A phenylalanine stands out from a helix of the target, a DUF3783 domain-containing protein from Eubacteriales, with a valine nearby and lysines and arginines around it. Facing this surface is a helical minibinder of 73 residues. Every structure and every effect on binding described here is a computed prediction, not a measurement.

Target sequence: MKRQDMKMNQRKNSGAAVLLYNLDGSERARKIKFILVRMGVRIKNIKKEDYLKPIGALAGVPGIEPGGSCYDGPGFTEEMLVMKGFTGRQIDEMIMSFRKEKLKKINLKAVLTDTNQTWDSMTLYENLRDEHEEMSGQ

Starting binder sequence: ESERRRRLLALALEIREFLGPYVEDDPDALIWASVEVLRERTGLSEEEARRIVERAFELFKRLRRRRRRRRRR

Computed backbone of the complex, before any changes:
Amino acid sequence: MKRQDMKMNQRKNSGAAVLLYNLDGSERARKIKFILVRMGVRIKNIKKEDYLKPIGALAGVPGIEPGGSCYDGPGFTEEMLVMKGFTGRQIDEMIMSFRKEKLKKINLKAVLTDTNQTWDSMTLYENLRDEHEEMSGQ
Amino acid sequence: ESERRRRLLALALEIREFLGPYVEDDPDALIWASVEVLRERTGLSEEEARRIVERAFELFKRLRRRRRRRRRR
């Protein structure tokens, strides 16, 4: 049977992207990545060596230089997800798709902004980690 | 059956080319996304679709190696 509504026919050239940190090779991680690709979102797996580069440069924001030293520290192990160019509807669609597939959520999530796009990944992580720990009832 | 298999391999290569720009430096994600698209288009089981996709990706790698050798010669 041939399906005319296949995902290839619904590809979007929106420029939306997601930076992914520390997702493993599990079936859950594969489903997360497929959901994002099906939504027409580019996925970029960020390597520890790049953690001192501005997250806007990693996400492909024009005019942000990729600079930054190669990071050789311990990094972090928590999953993190950074959304570039998402609309509110796209954020809702992503969250609902994860729930529909019963996927354990990624606790550290951020939207790329004019302010944080110049931060490096370590700075973003520390801010999100602190926020998440506060919400979890330290 | 041989013709059907060739058509499935060609389709898997098309899927790979379509999905590739969305999946940077993540060969596992590209394989699994291609498997799911192939399954949706063809009704193949996961195992059957995976075999087709993996063979198509191996063929793709061989074609890229041949192009590199031609340029160096």

That phenylalanine is the target's F34, and E36 on the binder's second helix rests against it. With E36D, would the binder be expected to hold the target more firmly? No, far less firmly, and E36 stays. The variant has no reliable modelled pose. Aspartate keeps the charge but is one carbon shorter, so reach toward F34 probably matters.

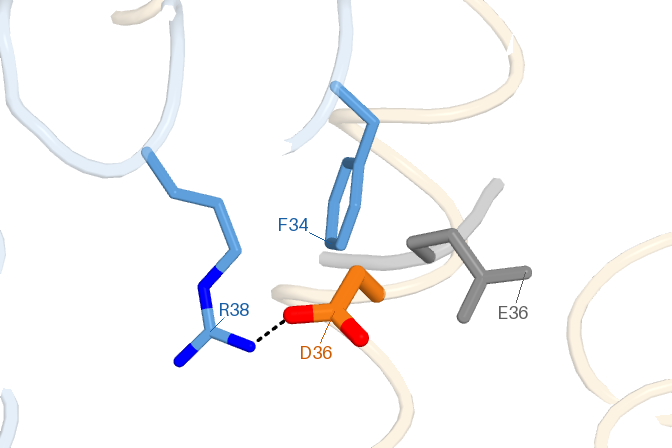
E36D beside target F34 and R38, with the old side chain gray, the new one orange and target residues blue. Only one of the repeated predictions is pictured each time, with dashes for its possible hydrogen bonds; the text follows the consensus of the predictions, so the two can differ.

On the same binder helix, A29 lies against the target's K33. Does A29E improve predicted binding? No, it makes it worse, so alanine remains. The binder can no longer be placed with confidence. Although glutamate could in principle pair with lysine, there may be room here only for a small side chain.

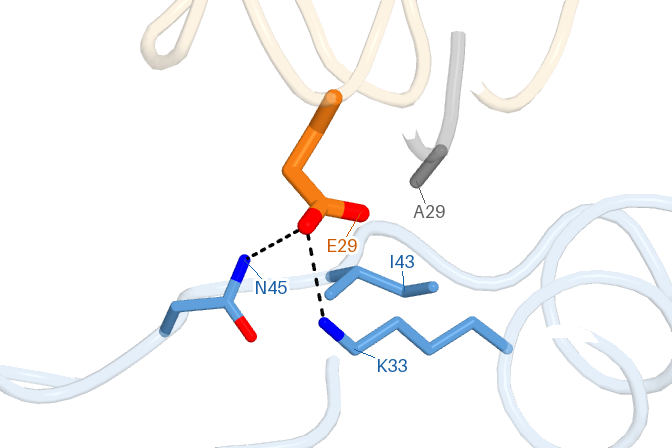
A29E with target K33, I43 and N45.

Y22, on the binder's first helix, nestles against the target's R11, V37, G40 and R42. It also hydrogen bonds to the backbone of target K12 and pairs backbone to backbone with target I43. Does Y22I do anything to predicted binding? Yes, it weakens it, and tyrosine is kept. No dependable pose emerges, plausibly because a short, branched side chain cannot cover the surface that the ring spans or supply its hydroxyl.

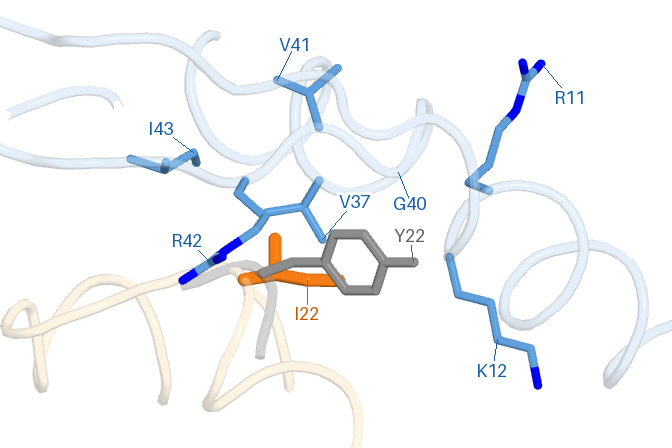
Y22I among target R11, K12, V37, G40, R42 and I43.

The binder's E40, on the second helix, only grazes the target's R3, F34 and R38. Does E40N leave predicted binding intact? No, it impairs it and is dropped. The modelled arrangement becomes uncertain. Such light contacts explain little, though the lost negative charge may have suited the nearby arginines.

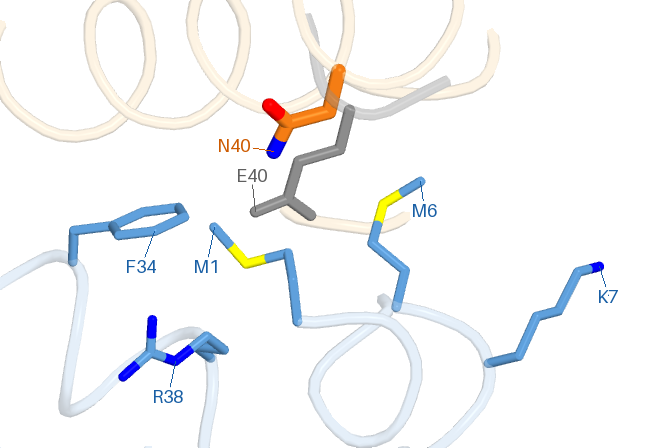
E40N with target M1, M6, K7, F34 and R38.

I15, on the binder's first helix, leans on the target's M8. With I15N, would the modelled binder hold on more firmly? No, about as firmly as before, and the starting design stands. Asparagine finds no lasting partner, while binder V37 gains contact with target F34 and binder R41 loses target M8. The isoleucine's contact seems dispensable, or else the new packing offsets its loss.

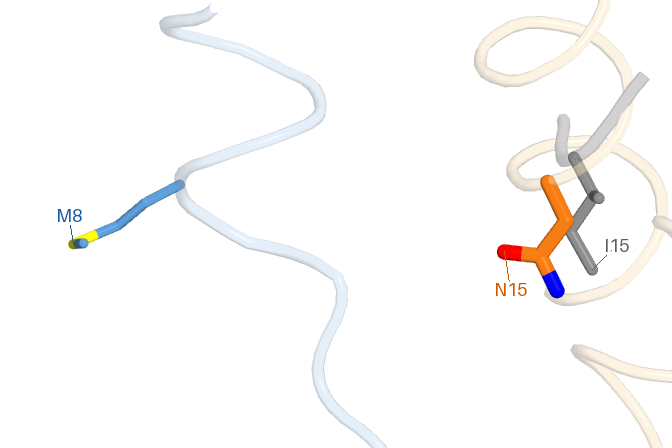
I15N next to target M8.

One turn along, the binder's L19 brushes the target's V37. Does L19H improve predicted binding? No, it worsens it, and leucine stays. There is no trustworthy pose to inspect. The more polar histidine may sit poorly near valine or disturb the packing between the binder's own helices.

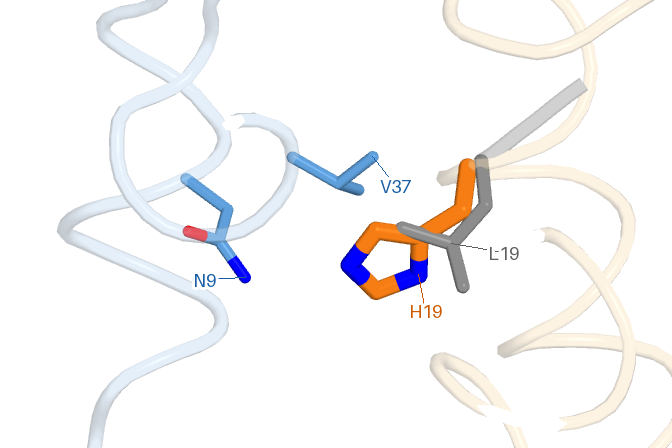
L19H with target N9 and V37.

W32, on the binder's second helix, lies against the target's R30. Does W32Y change predicted binding at all? Yes, it strengthens it greatly, giving the best design so far. Tyrosine touches target R30, K31 and F34. Elsewhere, binder D28 settles against target R30, and binder R41 loses target M8. The smaller ring likely fits this helical face better, meeting both the phenylalanine and the long basic side chains.

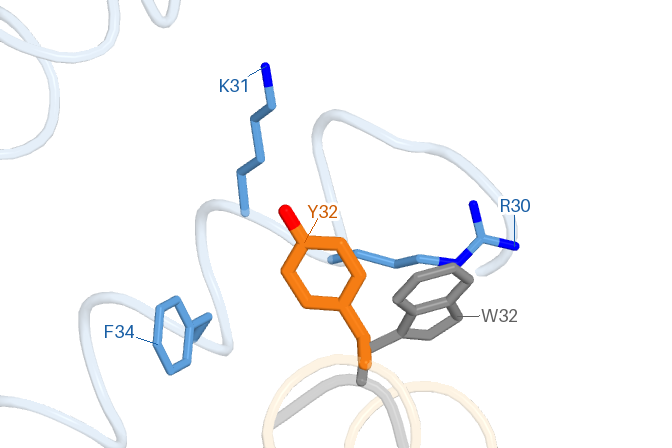
W32Y with target R30, K31 and F34.

In the loop between the binder's helices, D26 forms a salt bridge with target K33 and a hydrogen bond with target N45. With Y32 in place, does D26Y leave predicted binding intact? No, it impairs it severely, and aspartate is retained. The variant yields no convincing pose. A bulky, neutral ring cannot form the salt bridge and probably crowds this polar spot.

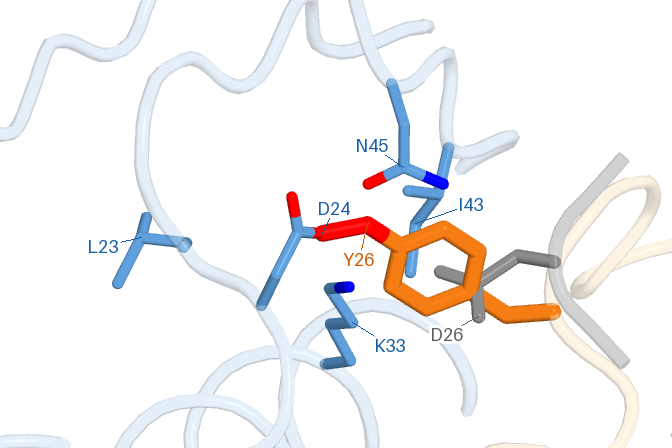
D26Y with target L23, D24, K33, I43 and N45.

A33, on the binder's second helix, touches the target's F34. With A33I, would the binder be predicted to grip more firmly? Yes, and the replacement joins W32Y in the best design so far. Isoleucine reaches both F34 and V37 of the target, although binder D28 and A29 stop packing against target R30 and K33, respectively. Fuller coverage of the hydrophobic patch apparently outweighs those losses.

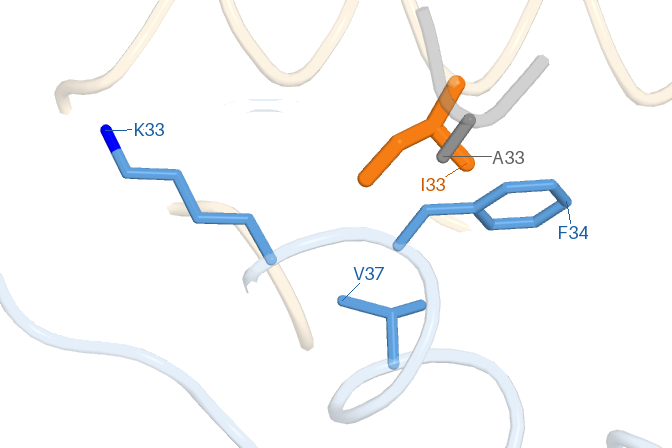
A33I with target K33, F34 and V37.

Early in the second helix, the binder's D28 holds a salt bridge with the target's R30. Does D28E improve predicted binding? No, it makes it worse, so D28 remains. Glutamate forms the same bridge, which leaves the result unexplained by contacts. A longer, more flexible side chain may be costlier to hold in position.

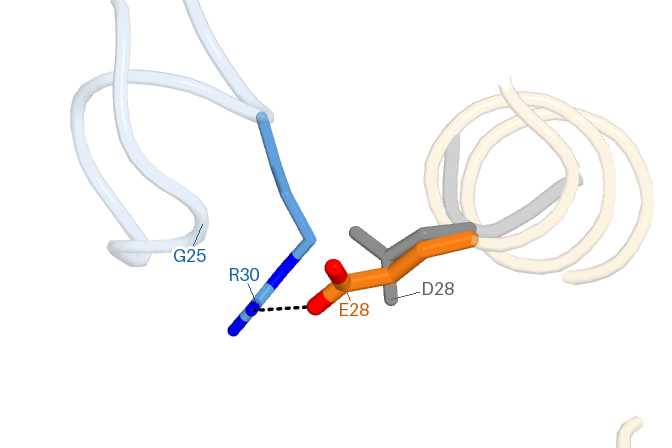
D28E near target G25 and R30.

P21, late in the binder's first helix, now makes only glancing contact with the target's R42. Does P21R do anything to predicted binding? Yes, it strengthens it and is carried forward with W32Y/A33I. Arginine touches R42 just as lightly, but binder D25 gains a salt bridge with target K47. The benefit may be indirect, with the removal of proline letting the helix and adjoining loop settle differently.

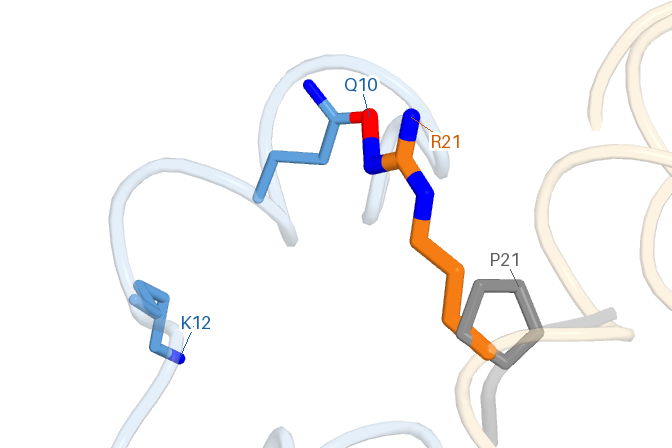
P21R with target Q10 and K12.

The binder's D28 still pairs with the target's R30. Does D28L leave predicted binding intact? No, it damages it badly and is discarded. Leucine hardly meets R30. It branches much as aspartate does but carries no charge, which points to the missing salt bridge as a likely cause.

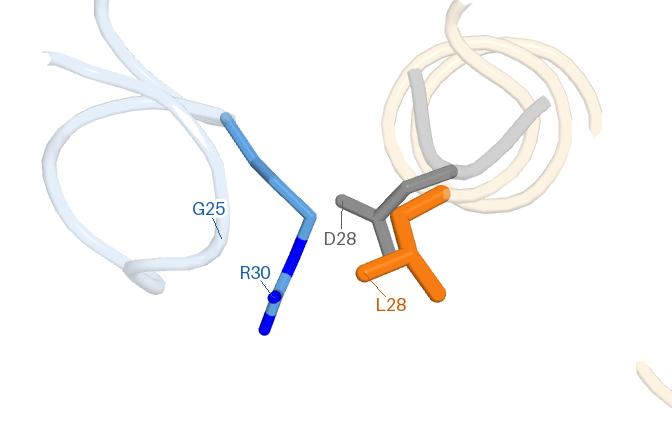
D28L near target G25 and R30.

The newly installed R21 of the binder only skims the target's R42. With R21V, would the binder be expected to hold on more firmly? No, less firmly, and arginine stays. Valine skims R42 too, so the contacts offer no explanation. Both valine and proline suit a helix less well than arginine, making local backbone shape a reasonable guess.

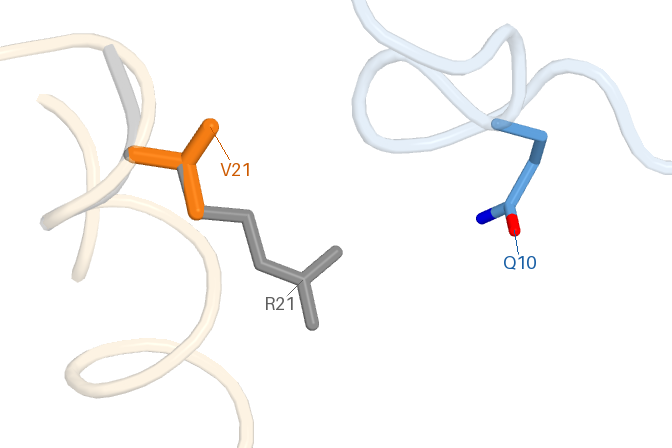
R21V beside target Q10.

F18, on the binder's first helix, rests on the target's N9 in the best design so far. Does F18L improve predicted binding? No, it is roughly neutral and is not adopted. Leucine makes no persistent contact with the target, suggesting that the ring's contact with N9 contributes little.

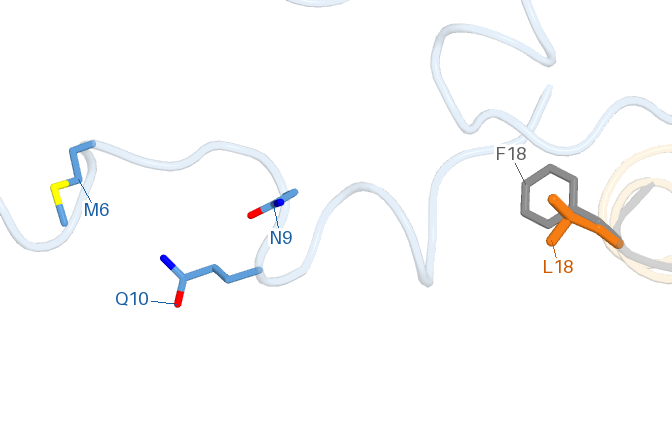
F18L with target M6, N9 and Q10.

Binder D28, bridged to target R30, is again replaced by glutamate, this time with R21 present in the binder. Does D28E affect predicted binding here? Yes, it weakens it sharply, and aspartate is kept. Glutamate now has no stable contact with the target. Together, the variants at this position suggest that both the charge and the length of aspartate matter.

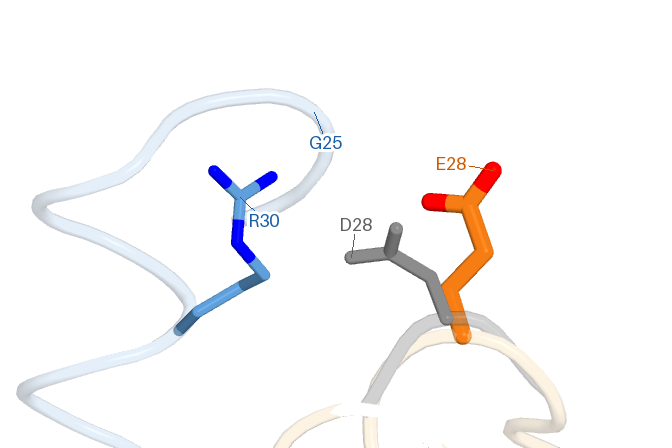
D28E shown with target G25 and R30.

R41, on the binder's second helix, lightly touches the target's D5 and M6. Does R41M leave predicted binding intact? No, it impairs it, so arginine remains. Methionine finds no steady partner, and the binder's loop loses both the packing of V23 against target I43 and the bridge from D25 to target K47. Arginine may help orient the binder, perhaps through attraction to D5, though its own faint contacts do not establish this.

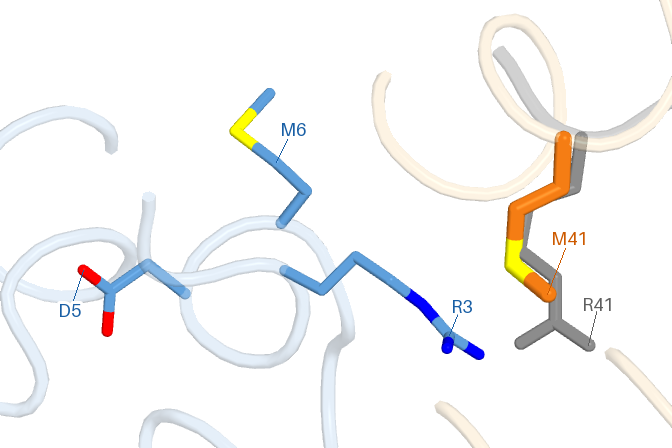
R41M with target R3, D5 and M6.

The best design overall carries P21R/W32Y/A33I. Its interface is modelled with confidence, and it is predicted to bind far better than the starting design.

Final binder sequence: ESERRRRLLALALEIREFLGRYVEDDPDALIYISVEVLRERTGLSEEEARRIVERAFELFKRLRRRRRRRRRR

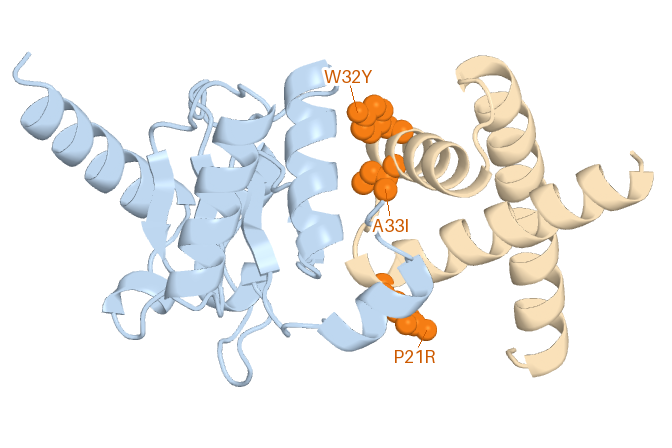
The final complex, with the target pale blue, the binder pale orange and the side chains changed by P21R/W32Y/A33I as orange spheres.

What, then, does this target want from a binder? The predictions favor close coverage of its F34 and V37. On the binder's second helix, that means tyrosine over tryptophan at 32, isoleucine over alanine at 33 and glutamate over aspartate at 36, with the binder's own V37 also meeting the phenylalanine. From the first helix, the ring of Y22 covers target V37, G40 and R42, while its backbone and neighboring V23 engage target I43.

Around that patch, the predictions favor aspartates facing the target's basic residues: binder D25 with K47, D26 with K33 and D28 with R30. They also prefer arginine at binder positions 21 and 41, leucine at 19 and glutamate at 40, despite little direct contact, whereas positions 15 and 18 each tolerate the one replacement tried. They argue against lengthening D28, trading D26 or D28 for a bulky neutral residue, placing glutamate at 29 or giving up the ring at 22.